# Substitutions in a minibinder designed against flagellar protein FlbD

The target was flagellar protein FlbD from an Armatimonadota bacterium; the sequence used may represent a single domain.

Target sequence: MIKLTLFNDADVIVNADLIEFVERTPDTLVSLTTGKKVMVKESVEDVINKVISYRRLVAKNHRLFGPRGKNYSKTSVRGFGTWT

Starting sequence of the 72-residue minibinder: SPASYAELKRILKEQLRARVRQELPASDADIAEVVDRTVEEVVREFGPGSSLRRVYEEAHRRAIARLRARLQ

In silico complex, binder last:
Amino acid sequence: MIKLTLFNDADVIVNADLIEFVERTPDTLVSLTTGKKVMVKESVEDVINKVISYRRLVAKNHRLFGPRGKNYSKTSVRGFGTWT
Amino acid sequence: SPASYAELKRILKEQLRARVRQELPASDADIAEVVDRTVEEVVREFGPGSSLRRVYEEAHRRAIARLRARLQ
């Protein structure tokens, strides 16, 4: 779920999994697969970034925290080196 | 596209009616009439394809003034 802001300053919580199109018209229109459309104050780029952040959160929860050792970017305090 | 802009106007009118309803004790019928007419006027003045945020802001200001005048 992501929070977006309508022109009337009301918050709307959008299921990011249902987003079909994000259009610049020149305002930002978010279209859901259900046919529902909302105009929001956020830029297209902001909406995209919120969706990416949501997808990363979902992916972490699905795969359990820390598998394959990729979460240690926050623990790079051990020095540096290339881990993949 | 004209069809996409028409849908955007419909969405904008819905958002503006809800906002005005929160701000003034005007009837739903008066709010709808004034808001819908004012949005069309502003779109016509600003030109098709204008930013609907700007249309919303101007239409909000005019609609409030008009509805306040009716309530007096």
């Amino acid at each position: 779920m992501i929070k977006l802001t309508l022109f009337n300053d009301a918050d709307v919580i959008v299921n990011a999994d249902l987003i079909e199109f994000v259009e610049r018209t020149p305002d930002t229109l978010v279209s859901l697969t259900t046919g529902k459309k909302v105009m929001v104050k956020e830029s297209v780029e902001d909406v995209i970034n919120k969706v990416i952040s949501y997808r990363r959160l979902v992916a972490k929860n699905h795969r359990l925290f820390g598998p394959r050792g990729k979460n240690y970017s926050k623990t790079s305090v051990r020095g540096f080196g290339t881990w993949t | 596209s004209p069809a996409s802009y028409a849908e955007l106007k419909r969405i904008l009118k819905e958002q503006l009616r809800a906002r005005v309803r929160q701000e003034l004790p005007a009837s739903d019928a008066d709010i709808a009439e004034v808001v819908d007419r004012t949005v069309e006027e502003v779109v016509r003045e600003f030109g098709p394809g204008s930013s609907l945020r700007r249309v919303y802001e101007e239409a909000h200001r005019r609609a409030i003034a008009r509805l306040r005048a009716r309530l007096q």

The site on the target comprised strand residues Leu6, Glu23, Arg24, Leu29, Lys37, Val38 and Met39, together with loop residues Phe7, Asn8, Thr25, Pro26, Asp27 and Lys41.

All structures and binding effects described here were computed, and none was measured. Each variant was compared with the parent sequence, meaning the best design up to that point.

## 1. G49W

The G49W variant was expected to bind on par with the parent sequence. Whether glycine or tryptophan, this binder loop residue only grazed target Pro26, so the large indole ring apparently found little to pack against. Elsewhere, binder Gln15 gained a hydrogen bond to the backbone of target Phe7, while binder Arg53 lost one to the backbone of target Lys41. Gly49 was retained.

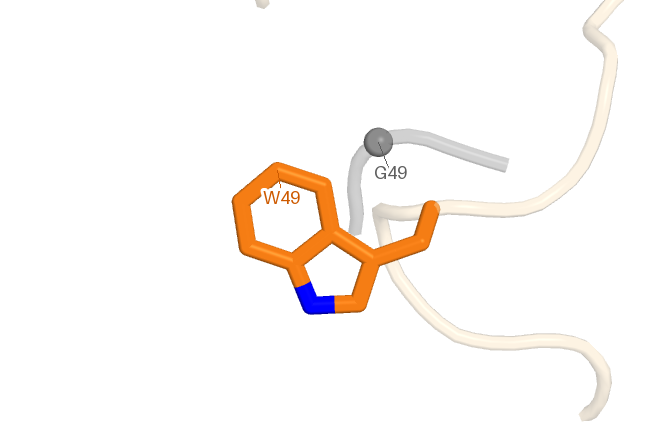
G49W, with the old side chain in gray and the new in orange; target residues, blue in close-ups, were too distant to be drawn here. Here and below, any dashes link polar atoms that lie close in one sampled model; the discussion ignores those that don't recur across predictions.

## 2. L8G

Our model estimated that L8G boosted binding. Leu8, in binder helix 1, had packed against target Thr25 and Leu29, whereas glycine made only marginal contact with target Leu29 and Met39. New packing appeared between binder Tyr5, Ile11 and Leu52 and target Pro26, Val38 and Asp27, respectively, although binder Leu12 lost its packing against target Met39 and binder Arg53 its hydrogen bond to the target backbone. Removing the side chain may have let the helix settle more closely onto the target. L8G was carried forward.

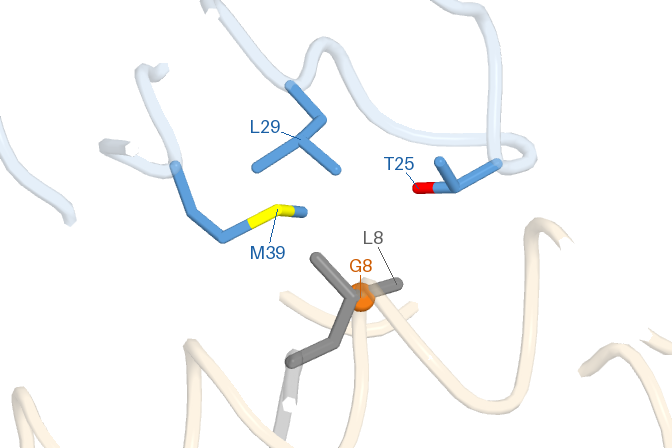
L8G, shown with target Thr25, Leu29 and Met39.

## 3. I11V

For I11V, the prediction was that binding went up. Both side chains at this helix 1 position rested against target Leu29, Lys37, Val38 and Met39, so the contacts did not explain the gain. Valine is β-branched and nonpolar like isoleucine but one carbon smaller, and may have fitted these strands more comfortably. I11V joined the parent sequence.

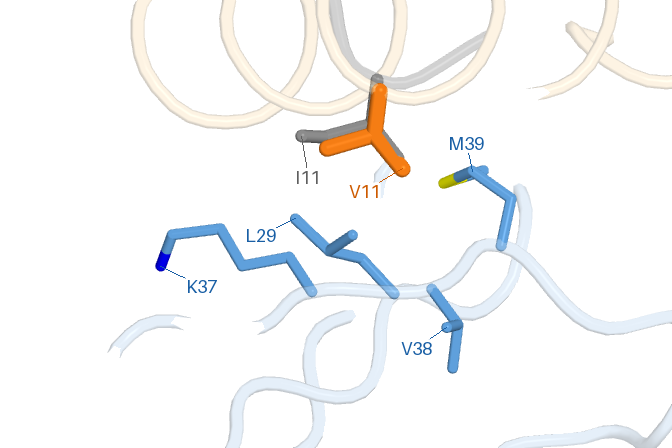
I11V, shown with target Leu29, Lys37, Val38 and Met39.

## 4. S4L

Compared with the parent sequence, the S4L variant was judged better in predicted binding. Ser4, near the start of binder helix 1, had formed a hydrogen bond with target Glu23. Leucine exchanged this for packing against target Glu23 and Thr25. Covering the carbon atoms of these polar residues may have been worth more than a hydrogen bond for which water could compete. S4L was carried forward.

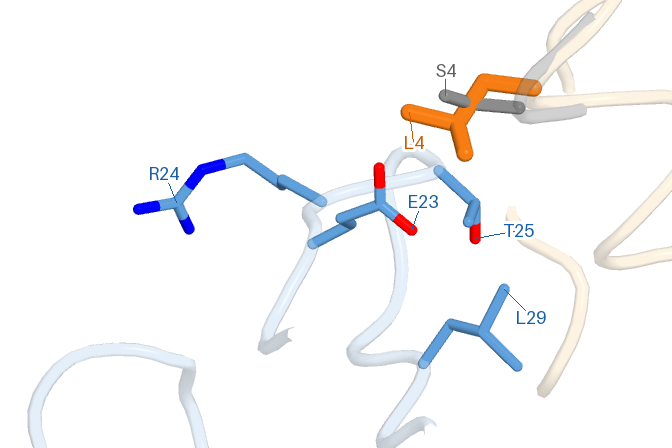
S4L, shown with target Glu23, Arg24, Thr25 and Leu29.

## 5. R53I

The R53I variant was predicted to keep the affinity of the parent sequence. Arg53, in binder helix 3, lay against target Phe7 and Lys41, placing its positive charge near that of the lysine. Isoleucine preserved both contacts without the charge, and binder Glu7 gained packing against target Leu29. Any relief of repulsion may have been offset by the β-branched shape of isoleucine, which is relatively constrained in a helix. The substitution was not adopted.

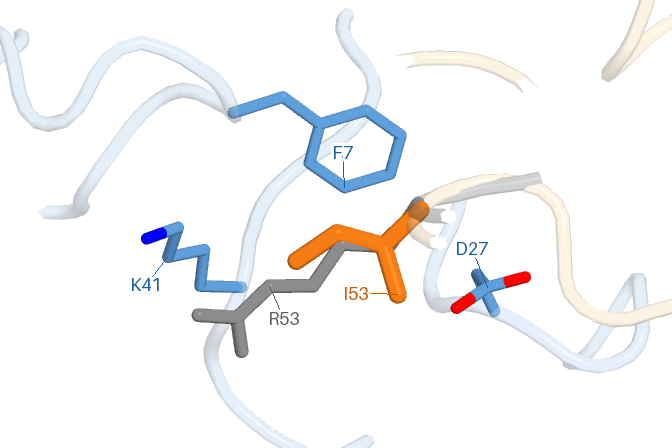
R53I, shown with target Phe7, Asp27 and Lys41.

## 6. L4H

The computed outcome of L4H was negative for binding. Binder Leu4 had contacted both Glu23 and Thr25 of the target, but histidine kept only Thr25. The flat, more polar imidazole probably covered this surface less well, and new packing between binder Glu7 and target Leu29 did not compensate. Leu4 was retained.

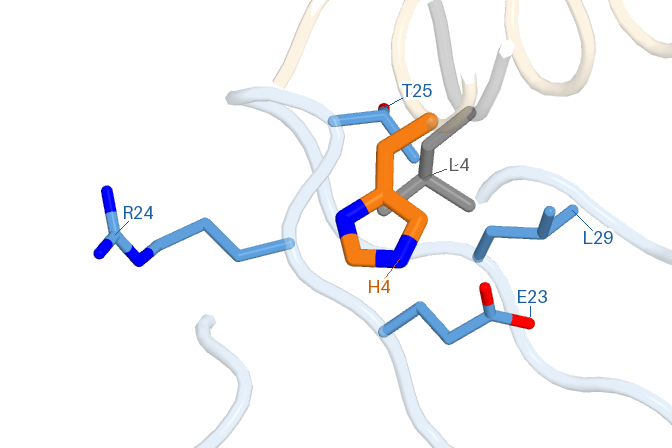
L4H, shown with target Glu23, Arg24, Thr25 and Leu29.

## 7. R53D

The R53D variant was expected to bind more weakly than the parent sequence. Aspartate kept the contact with target Phe7 and gained a backbone hydrogen bond to target Asp27, and binder Leu52 also reached Phe7. However, packing against target Lys41 was lost, and no salt bridge replaced it. A short, charged side chain was probably a poor partner for the aromatic ring and may have been repelled by Asp27. The parent sequence was unchanged.

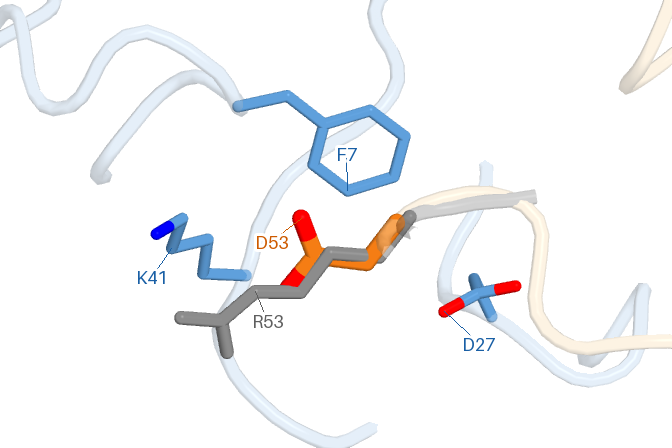
R53D, shown with target Phe7, Asp27 and Lys41.

## 8. L4Q

Our model estimated that L4Q diminished binding. Where leucine had packed against target Glu23 and Thr25, glutamine merely brushed these residues and the intervening Arg24. Together with the serine and histidine results, this suggested that the position favored nonpolar bulk over hydrogen-bonding capacity. The binder kept Leu4.

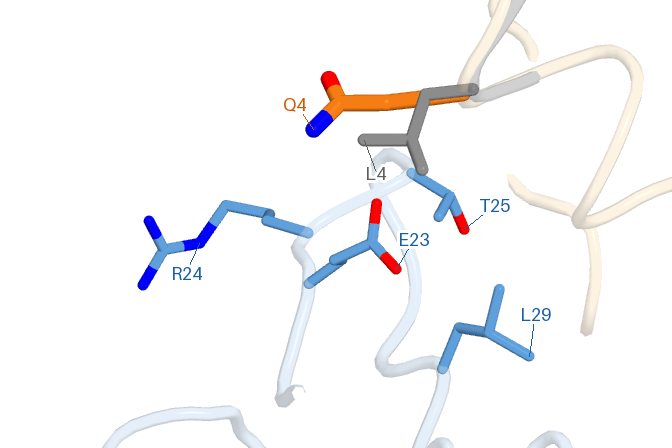
L4Q, shown with target Glu23, Arg24, Thr25 and Leu29.

## 9. Q15Y

For Q15Y, predicted binding was sharply down. Gln15, in binder helix 1, packed against target Met39 and hydrogen-bonded to its backbone. Tyrosine maintained both interactions and also reached target Leu6. However, binder Val11, Leu52 and Tyr56 lost their packing against target Val38, Asp27 and Asn8, respectively. Accommodating the rigid ring may therefore have disturbed the seating of both interface helices. Gln15 was retained.

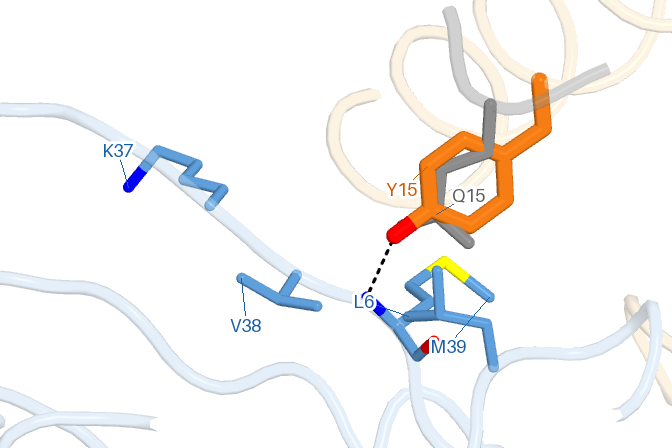
Q15Y, shown with target Leu6, Lys37, Val38 and Met39.

## 10. R53L

When R53L was assessed against the parent sequence, its modelled binding was judged better. Leucine kept the packing against target Phe7 and Lys41, removed the positive charge beside the lysine, and gained a backbone hydrogen bond to target Asp27. Aspartate had also made that bond, and isoleucine had also removed the charge, so neither feature appeared sufficient alone. Leucine may have combined nonpolar packing with a shape better suited to the helix. R53L was carried forward.

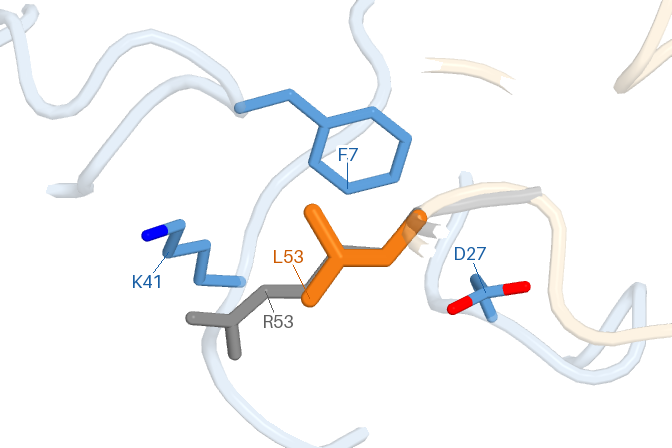
R53L, shown with target Phe7, Asp27 and Lys41.

## 11. Y56F

The Y56F variant was predicted to lose affinity. Tyr56, in binder helix 3, lay against target Phe7 and Asn8, and phenylalanine did the same. The contacts thus left the loss unexplained, although the tyrosine hydroxyl may have suited the polar surroundings of the asparagine. Tyr56 was retained.

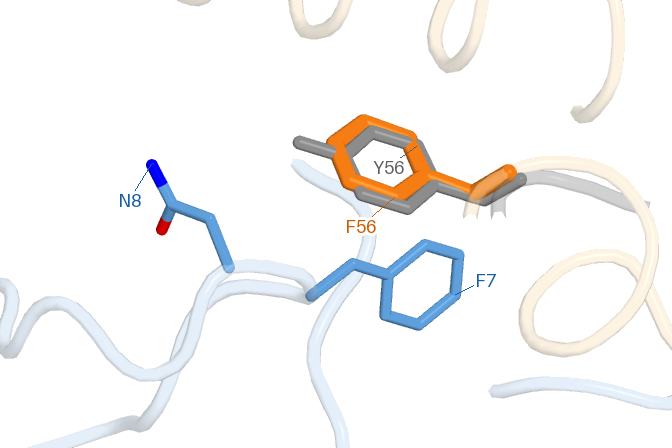
Y56F, shown with target Phe7 and Asn8.

## 12. L53F

The computed outcome of L53F was flat for binding. Like leucine, phenylalanine packed against target Phe7 and Lys41 and made a backbone hydrogen bond to target Asp27. The position appeared to have room for a larger nonpolar side chain without rewarding it. Leu53 remained in the parent sequence.

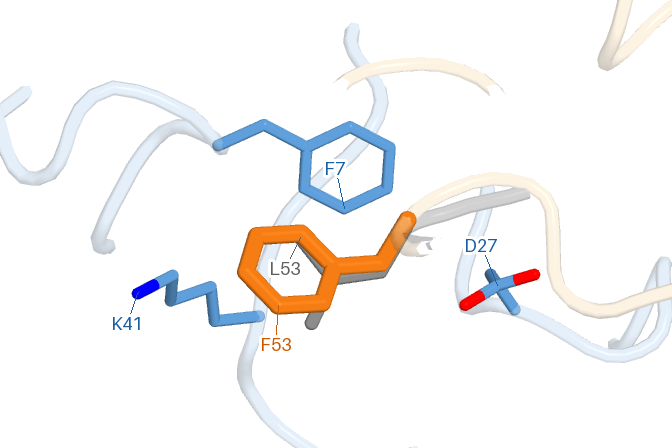
L53F, shown with target Phe7, Asp27 and Lys41.

## 13. Y56Q

The Y56Q variant was expected to bind far more weakly than the parent sequence. Glutamine still met target Phe7 but lost the contact that tyrosine had made with target Asn8. New packing of binder Leu12 against Phe7 did not make up the difference. A narrow, flexible amide apparently could not replace a broad ring spanning both loop residues. The binder kept Tyr56.

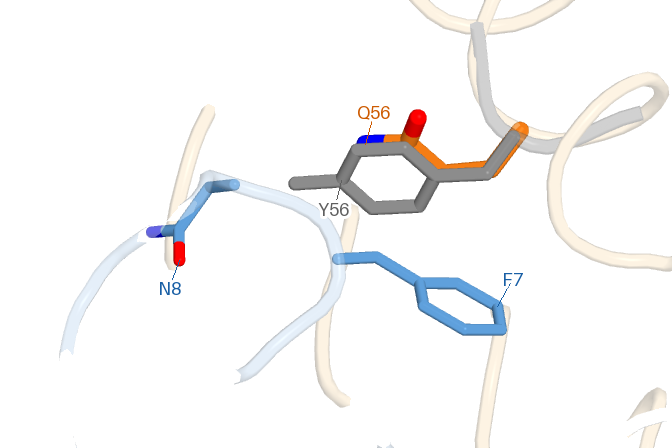
Y56Q, shown with target Phe7 and Asn8.

## 14. G8T

Our model estimated that G8T greatly diminished binding. Glycine had only skimmed target Thr25, Leu29 and Met39, whereas threonine packed directly against Thr25 and Met39. Binder Leu12 gained packing against target Phe7, but binder Tyr5 and Leu52 lost theirs against target Pro26 and Asp27. Both lost contacts had appeared with L8G, supporting the inference that a side chain here propped the binder away from the target loop. Gly8 was retained.

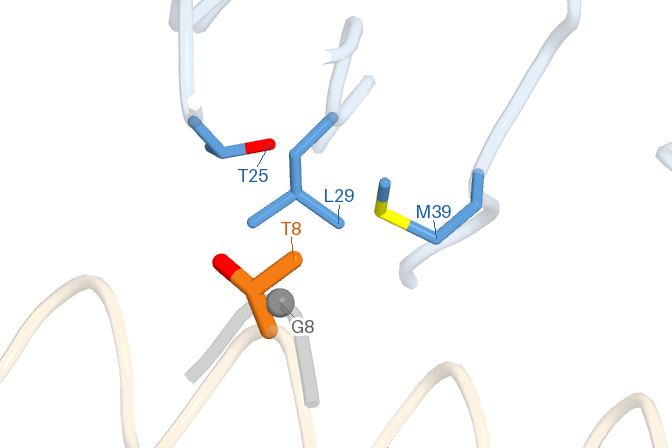
G8T, shown with target Thr25, Leu29 and Met39.

## 15. L12M

For L12M, predicted binding was up. Leu12, in binder helix 1, had made only glancing contact with target Phe7 and Met39. Methionine packed against Phe7, although binder Leu52 lost its packing against target Asp27. The longer, unbranched side chain probably reached the ring more easily, and sulfur generally interacts favorably with aromatic groups. L12M was carried forward.

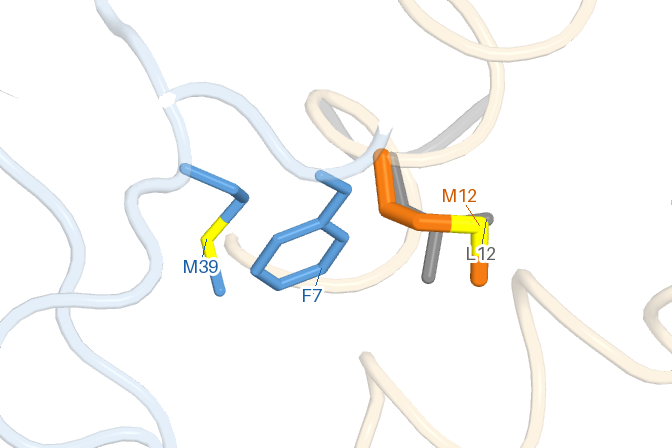
L12M, shown with target Phe7 and Met39.

## 16. Y56L

Against the parent sequence, the predicted binding of Y56L was judged far worse. Leucine preserved the contact with target Phe7 but, like glutamine, lost that with target Asn8. Hydrophobicity alone therefore seemed insufficient: both nonaromatic replacements incurred large penalties, whereas phenylalanine, which kept both contacts, cost less. Binder Tyr56 was retained.

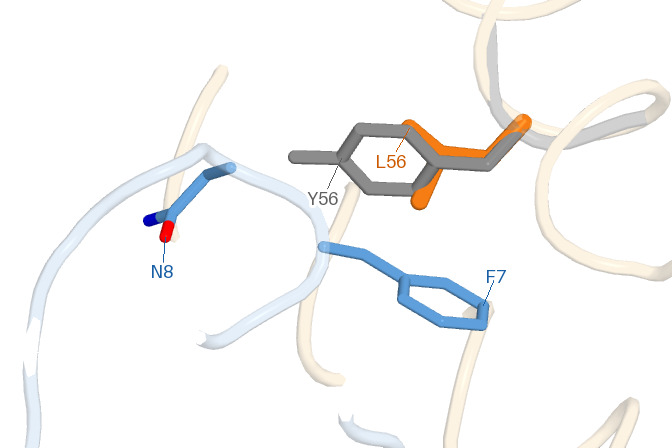
Y56L, shown with target Phe7 and Asn8.

## Final design and preferences of the site

The best design combined S4L/L8G/I11V/L12M/R53L. It was predicted to bind far better than the starting sequence, and its interface was modelled with confidence.

Final sequence: SPALYAEGKRVMKEQLRARVRQELPASDADIAEVVDRTVEEVVREFGPGSSLLRVYEEAHRRAIARLRARLQ

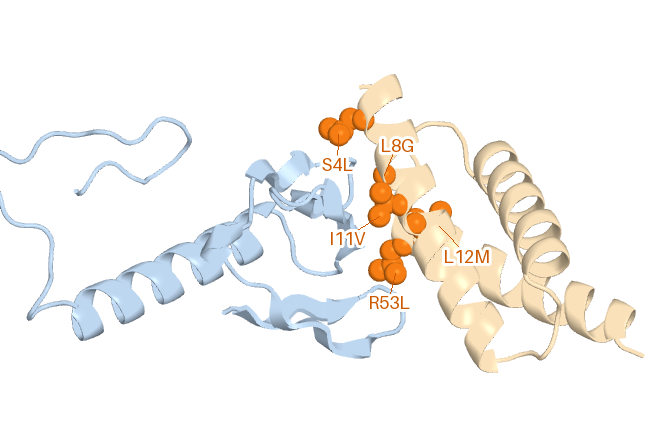
The final complex, with the target in pale blue, the binder in pale orange and the side chains that differ from the start as orange spheres.

Along binder helix 1, the predictions favored side chains sized to the available space: nonpolar Leu4 against target Glu23 and Thr25, glycine at position 8, compact Val11 against target Leu29 and Lys37 to Met39, and flexible Met12 against target Phe7. Slender, polar Gln15 was preferred to tyrosine for hydrogen bonding to the backbone of target Met39. In binder helix 3, they favored leucine or phenylalanine at position 53, against target Phe7 and Lys41, and tyrosine at position 56, across target Phe7 and Asn8.

Other contacts in the final model came from positions that were not varied. Binder Tyr5 and Arg19 packed against target Pro26 and Asn8, respectively, and binder Glu7 formed a salt bridge with target Lys37, which also lay near the like charge of binder Arg10. Binder Ser51 and the backbone of binder Leu52 hydrogen-bonded to target Asp27, with Leu52 also resting on target Met39.

The predictions disfavored polar residues at binder position 4, added bulk at 8 or 15, charge at 53, and every tested replacement of Tyr56, especially those lacking a ring. Overall, they favored a close fit of both helices over extra local contacts that disturbed packing across the interface.